# Side-chain replacements in a minibinder against BacA

A lone tryptophan, set in a strand among other nonpolar residues, marks this site on BacA, a bacilysin biosynthesis protein from Gammaproteobacteria. The structures and outcomes described here come from a model and have not been tested by experiment.

Target: MHLNDSYECARENIKDEKGLLIVANAYPNINEFYMDTKLKLLATFFYDTPLYGLVANKTLPDRPLYIASHPAPIPLIEELLPAGISVERIVKMSSTSAAAHAVAIGEVDIALTTEVAARIHNLDFVSPTRPIHMLWSVFASHIR

Starting 63-residue binder: GEITDVEVEVTDDPDDVTITFRLRVDGERVVVVVTIPDEEVDEMIENGFFWVDVDGPTVTILR

Co-folded model of the target and the binder:
């Protein structure tokens, strides 16, 4: 199941039903939920992201490398990059899954992605891995 | 009605995440159990969220 509707369109449908909205606190537009008068934050929980790491599809060339990544986890690249590897360019992708795909089809040399995406694309990690400790929010419809 | 007293339990499985919501709707206890594939959770961390109906098993992932 994938999102193919805008928040505005989905919110009109949610307005007439009782439900819960679950979101990671790193979601860029989370403020829209805090400000929505039809929602009320009622619970939170901790749930770590899948492990992030650097993946490659093949033996790395002896030259500065192209690395694909979603913008958000880019700071992890410095921590995870193996010694002796030079970076030519970081290519920003729409998702960590898109970054893994770019490696899988040979558009870039390395991707910063998750263990889930790596498994889907049959890619191996070439770096240590780590989670991001993440807070999740549960908003409920508030119809009074 | 009014949703109150929301408690959340998360259980990891090899390929899925199961989230159990224990809550009240107009004072009545309701339990909602949702199982979400890891690839859907992975996609939504950066770009999405879910909606879960308290009356049924419907899960909607929005971006």
């Amino acid at each position: 199941m994938h999102l193919n509707d805008s928040y505005e369109c989905a919110r009109e449908n949610i307005k007439d039903e009782k439900g819960l909205l679950i979101v990671a606190n790193a979601y860029p537009n989370i403020n829209e939920f805090y400000m929505d008068t039809k929602l009320k934050l009622l619970a939170t929980f901790f749930y770590d992201t899948p492990l992030y790491g650097l993946v490659a599809n093949k033996t790395l060339p002896d030259r500065p490398l192209y690395i694909a990544s979603h913008p958000a986890p880019i700071p992890l690249i410095e921590e995870l990059l193996p010694a002796g590897i030079s970076v030519e360019r970081i290519v920003k992708m729409s998702s960590t899954s898109a970054a893994a795909h770019a490696v899988a089809i040979g558009e870039v040399d390395i991707a910063l992605t998750t263990e889930v995406a790596a498994r889907i694309h049959n890619l191996d990690f070439v770096s240590p891995t780590r989670p991001i400790h993440m807070l999740w929010s549960v908003f409920a419809s508030h119809i009074r | 009605g009014e949703i109150t007293d929301v408690e959340v339990e998360v259980t990891d499985d090899p390929d899925d995440v199961t989230i159990t919501f224990r809550l009240r709707v107009d004072g009545e206890r309701v339990v909602v159990v949702v199982t979400i594939p890891d690839e859907e959770v992975d996609e939504m961390i950066e770009n999405g969220f879910f909606w879960v109906d308290v009356d049924g098993p419907t899960v909607t992932i929005l971006r």

Each mutant is built on and compared with the reference, the best design so far. Replaced residues belong to the binder, and their contact partners belong to the target.

## D12E and L62Y

What follows from lengthening a strand 1 acid and adding a ring near the C-terminus?

Prediction: The pair is computed to be favorable and becomes the reference. E12 still touches target Y47, without the aspartate's hydrogen bond. Position 62 leaves A10 for M1 and H2, bonding backbone to backbone with M1. Either replacement could be responsible.

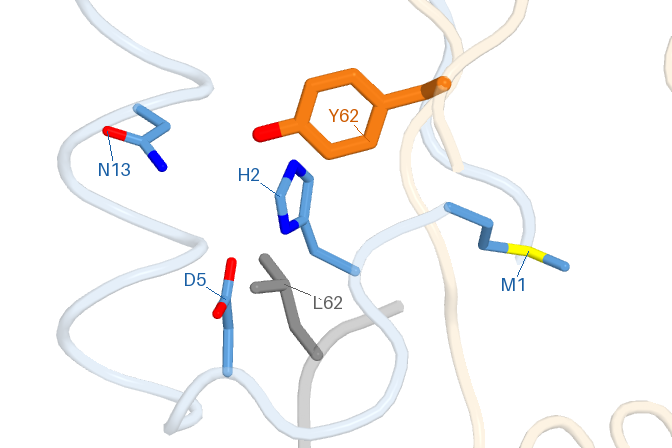
L62Y near target M1, H2, D5 and N13, with the old side chain gray (overlaid on the new pose), the new orange and the target blue. The close-ups each come from a single predicted structure, whose polar contacts are dashed; a bond that most other predictions lack is treated as absent in the text.

## D38L, M44I, N47S and W51F

How do three replacements around helix 1 combine with a smaller ring in strand 4?

Prediction: The set is computed to be favorable, and all four carry forward. L38 rests against target V116, a nonpolar residue the aspartate only grazed. I44 keeps W136 but releases Y47, and S47 stays peripheral. F51 retains I14, G19, L20 and L21, trading E17 and K18 for N13. Better nonpolar matching may explain the gain.

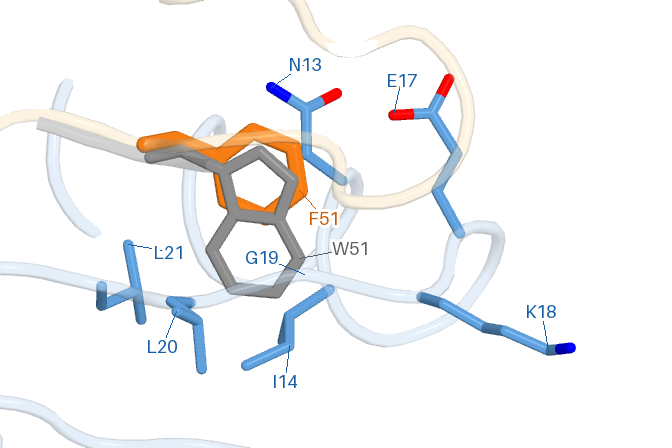
W51F among target N13, I14 and E17 through L21.

## D13A and E46D

What if strand 1 loses an acid and a helix 1 acid is shortened?

Prediction: This mutant, computed to be favorable, is the new reference. Position 13 has no lasting contact either way. D46 keeps the glutamate's contacts with target H70 and S95 and its hydrogen bonds to T96, and now also nestles against T96. The fit may be snugger, though neither replacement is tested alone.

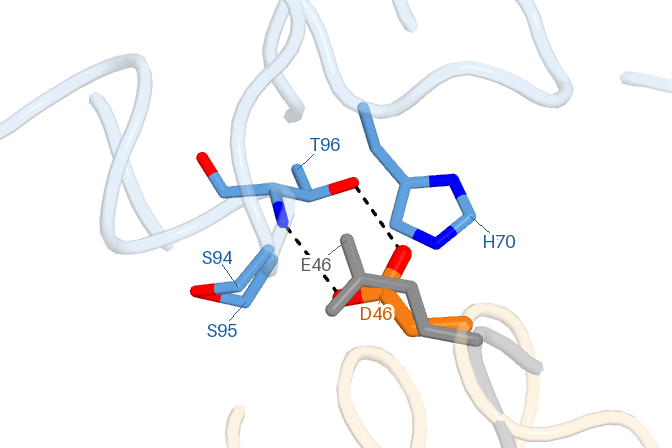
E46D beside target H70, S95 and T96.

## G1E, T4A, D46Y and F49W

How do larger rings in helix 1 and strand 4 fare alongside two N-terminal replacements?

Prediction: The combination is computed to be strongly unfavorable and is dropped. Y46 reaches target Y52, A72 and P73 but forfeits the hydrogen bonds to T96, a plausible cost. W49 loses S6 and adds Y7, I14 and L21. E1 hydrogen-bonds to K18, and A4 brushes L42.

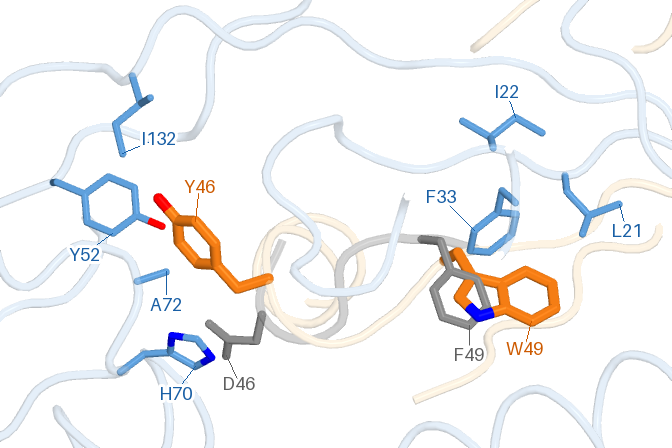
F49W and D46Y with target L21, F33, Y52 and H70.

## D15E, F50V, F51K and D55Y

What happens when two strand 4 rings and two loop aspartates are replaced?

Prediction: The effect is computed to be strongly unfavorable, so the reference stays. K51 forms a salt bridge with target E17 but abandons N13, I14, G19 and L20, probably a poor exchange on this largely nonpolar patch. V50 loses W136, E15 loses the salt bridge to R119, and Y55 remains marginal.

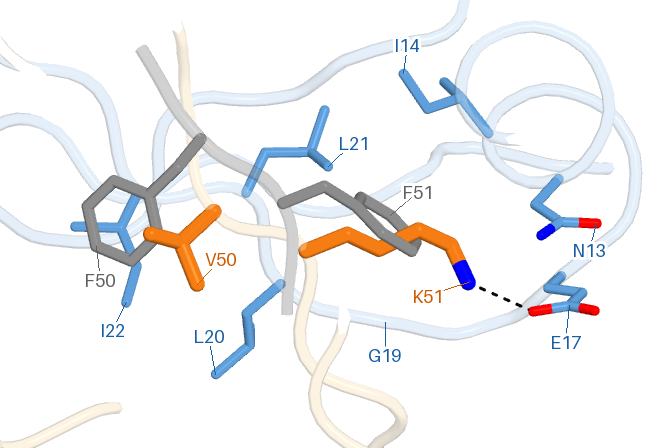
F51K and F50V near target I14, E17, L20 and I22.

## G1W and Y62F

Does it matter if one terminal loop gains a ring and the other loses a hydroxyl?

Prediction: The pair is computed to be neutral and is not adopted. Where glycine hardly met target K18, W1 contacts E17, K18 and S141 through I143. In the reference, Y62 now lies against C9 and hydrogen-bonds to N13; F62 touches A10 instead. Gains and losses may cancel, or both ends may matter little.

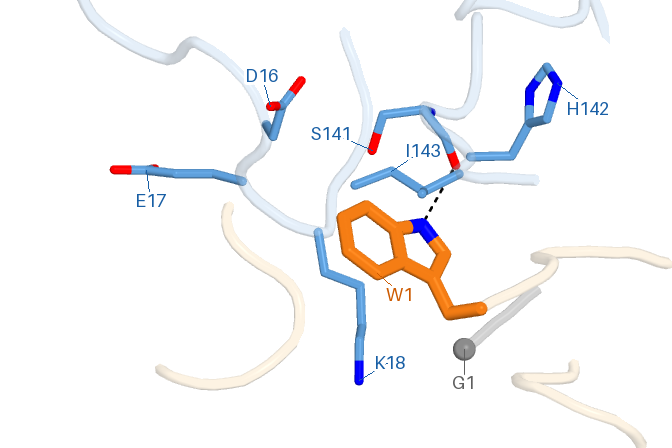
G1W beside target E17, K18 and S141 through I143.

## E12P, V25L, V30R and Y62F

What do replacements in strands 1, 2 and 3 add to Y62F?

Prediction: No clear change is computed, and the reference stands. P12 leaves target Y47, L25 loosens from K18, and position 30 stays off the interface. F62 touches C9, A10 and N13 without the hydrogen bond, which again looks dispensable.

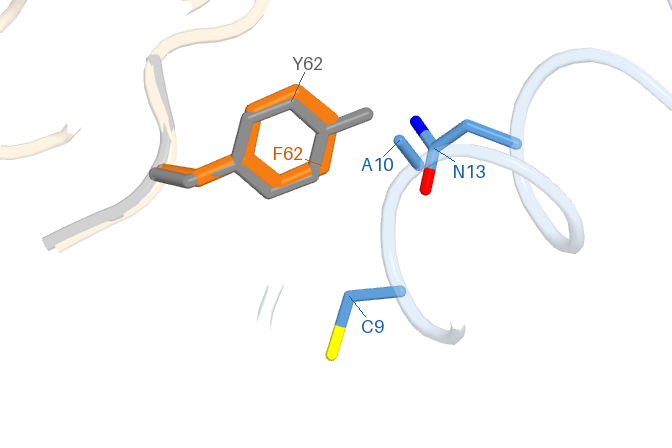
Y62F with target C9, A10 and N13.

## V6L, L38F, D55Y and Y62M

How does the site take nonpolar or aromatic replacements in three loops and helix 1?

Prediction: Computed to be unfavorable, this mutant is set aside. L6 adds target L20 and V138, F38 keeps V116, and Y55 settles against K18. M62 touches only N13, and binder D15 loses its salt bridge. The contacts single out no cause.

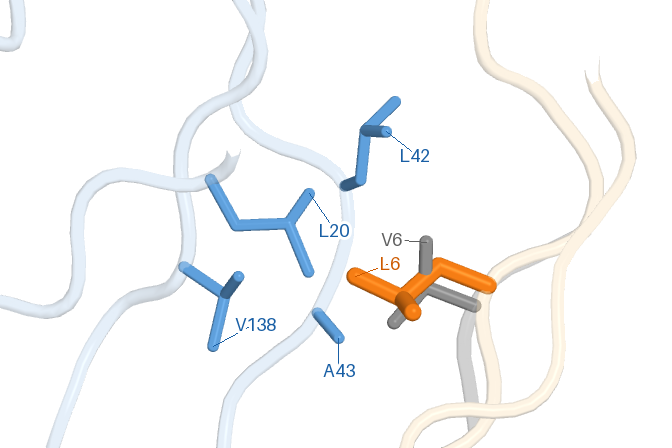
V6L among target L20, L42, A43 and V138.

## F21W and F50M

What comes of a bigger ring in strand 2 and a flexible chain in strand 4?

Prediction: Together they are computed to be strongly unfavorable, and neither is kept. W21 adds target F45 and V138 to L20 and I22. M50 keeps its backbone bond to I22 but loses W136. Crowding at 21 or the missing ring at 50 could be responsible.

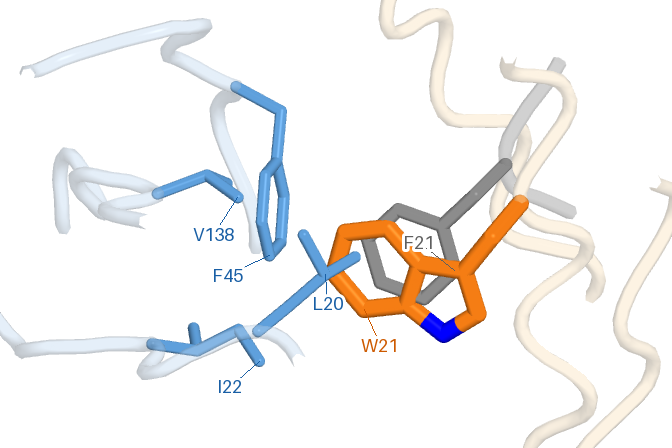
F21W with target L20, I22, F45 and V138.

## D46V and F51I

What do branched nonpolar side chains do in helix 1 and strand 4?

Prediction: The outcome is computed to be strongly unfavorable, leaving the reference in place. V46 touches target H70 and A72, but its side chain cannot hydrogen-bond to T96. I51 gains A10 and keeps only L21 of the ring's partners. Both losses may contribute.

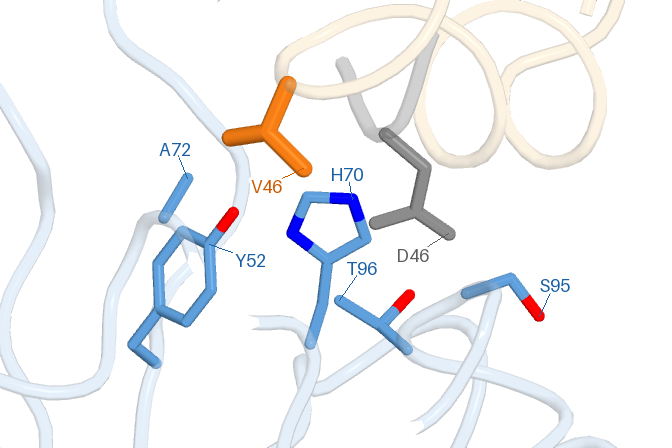
D46V near target H70, A72, S95 and T96.

## F50Y and D55G

What if a strand 4 ring gains a hydroxyl and a loop acid becomes glycine?

Prediction: This pair is computed to be unfavorable and is discarded. Y50 holds target I22 but loses W136, and the backbone bond from binder G48 to target A24 disappears. The hydroxyl may disturb the strand pairing. Position 55 only skims K18, before and after.

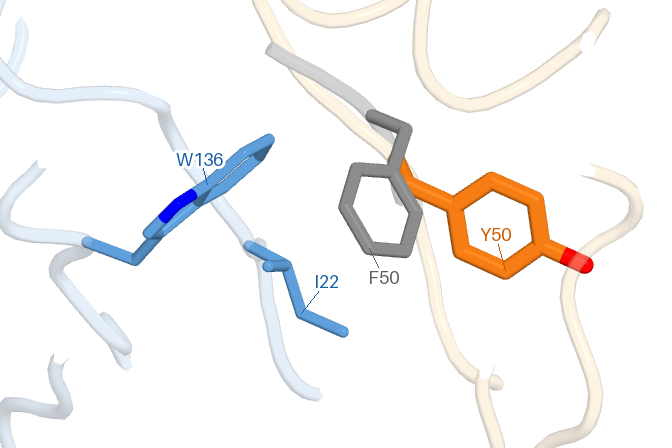
F50Y beside target I22 and W136.

## F50Y and F51L

How does the same tyrosine behave with leucine next along the strand?

Prediction: A strongly unfavorable result is computed, so the reference holds. Contact between position 50 and target W136 goes again, as does the bond to A24. L51 also gives up N13 and L20. The steeper decline suggests that leucine substitutes poorly for the ring.

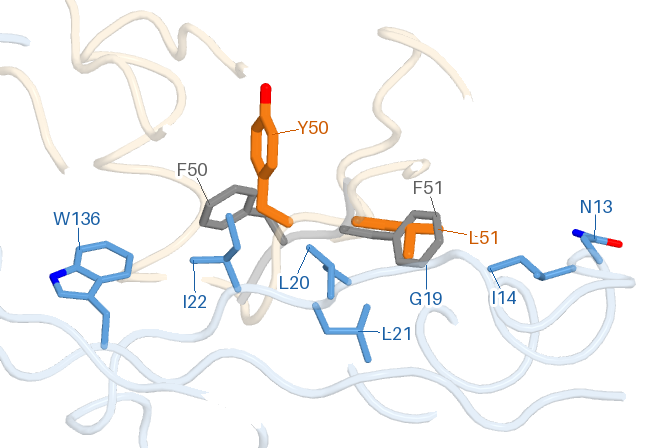
F51L and F50Y with target N13, L20, I22 and W136.

## E2I and E39Y

What is the effect of removing acids from the N-terminal loop and helix 1?

Prediction: The mutant is computed to be neutral and is not retained. I2 loses the salt bridge to target K40, and Y39, like the glutamate, hardly reaches V116 and I120. That salt bridge seems to contribute little.

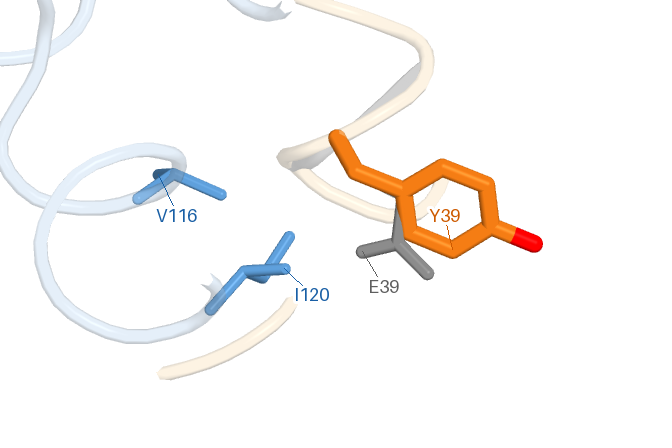
E39Y near target V116 and I120.

## F49Y and V54T

How are hydroxyls received in strand 4 and the following loop?

Prediction: The computed effect is negligible, and the reference is unchanged. Y49 loses target S6 but keeps A10, V23, Y27 and F33, so either ring appears to fit. T54 adds a hydrogen bond to the K18 backbone and touches L20.

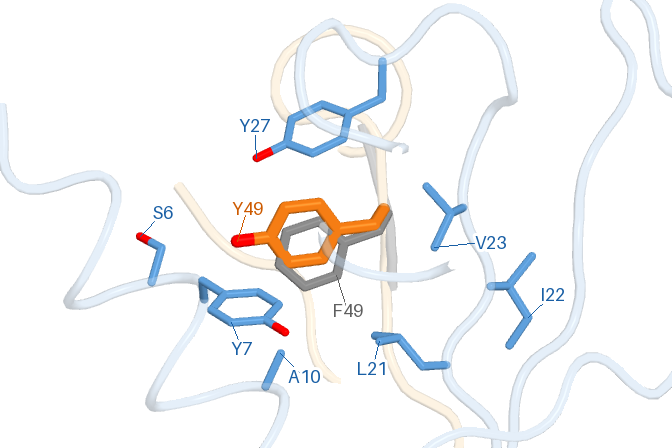
F49Y among target S6, A10, V23 and Y27.

## G1N, F21Y, I44Q and F50L

What results from replacements spanning the N-terminus, strand 2, helix 1 and strand 4?

Prediction: These are computed to be strongly unfavorable, and none carries forward. The binder settles in a different position. Q44 and L50 both lose target W136, and L50 also loses the backbone bond to I22, which together may unseat the binder. Y21 adds V138, while N1 has no lasting partner.

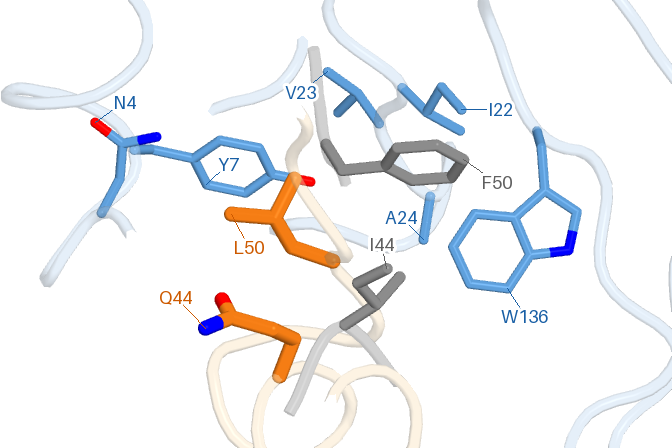
F50L and I44Q near target N4, I22 and W136, with the old binder overlaid on the new pose.

## L38I and F49L

What happens with an isomer in helix 1 and leucine in strand 4?

Prediction: The replacements are computed to be unfavorable and are dropped. I38 still meets target V116. L49 keeps V23 and Y27 but loses S6, A10 and F33, suggesting that it underfills the pocket.

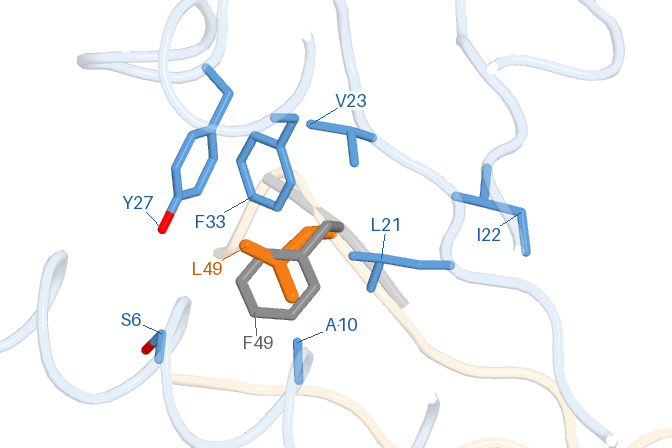
F49L with target S6, A10, V23, Y27 and F33.

## G1A and V17Q

What do an N-terminal methyl and a strand 2 amide contribute?

Prediction: This mutant is computed to be unfavorable, and the reference remains. A1 leans on target K18. Q17 adds a hydrogen bond to Y47, but binder E12 and V41 lose contact with that ring, which may outweigh the gain.

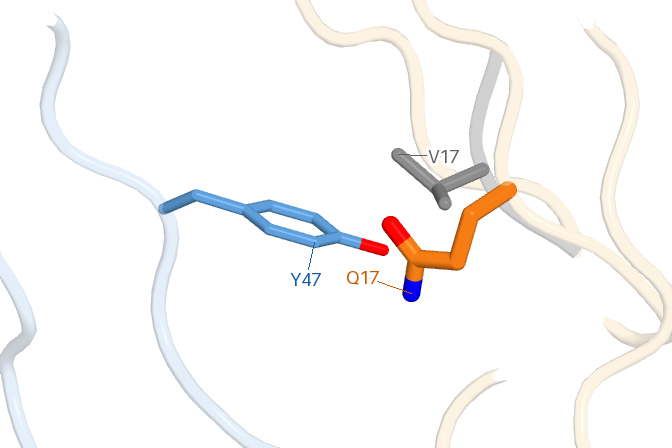
V17Q beside target Y47.

## The resulting design

The best design is the third mutant, carrying D12E, D13A, D38L, M44I, E46D, N47S, W51F and L62Y. It is computed to be far more favorable than the start, with a confidently modelled interface.

Final binder: GEITDVEVEVTEAPDDVTITFRLRVDGERVVVVVTIPLEEVDEIIDSGFFFVDVDGPTVTIYR

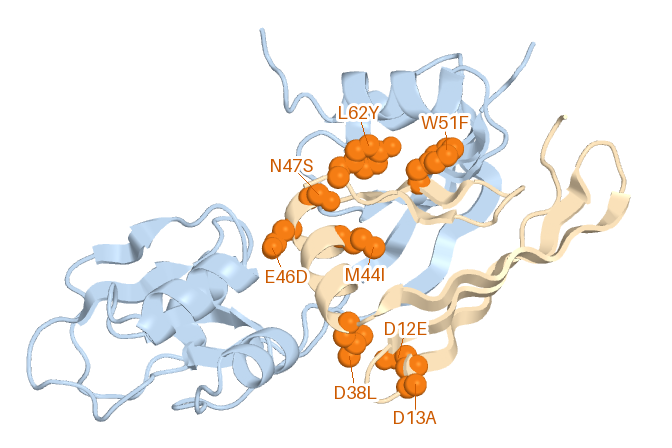
The final complex, with the target pale blue, the binder pale orange and side chains that differ from the start as orange spheres.

## What the target wants

The predictions favor a binder strand whose backbone pairs with target K18, L20, I22 and A24 and which carries three consecutive rings. Binder position 49 suits phenylalanine or tyrosine against target V23, Y27 and F33. Phenylalanine is preferred at 50, against I22 and W136, and at 51, across I14, L20 and L21.

They also favor aspartate at binder position 46, hydrogen-bonded to target T96, with nonpolar residues at 38 against V116, at 44 against W136 and at 17 against Y47. These preferences are inferred from grouped replacements.

The models argue against removing the strand's rings, adding a hydroxyl at 50, or putting valine or tyrosine at 46. Extra contacts near the binder's ends bring no reliable predicted gain.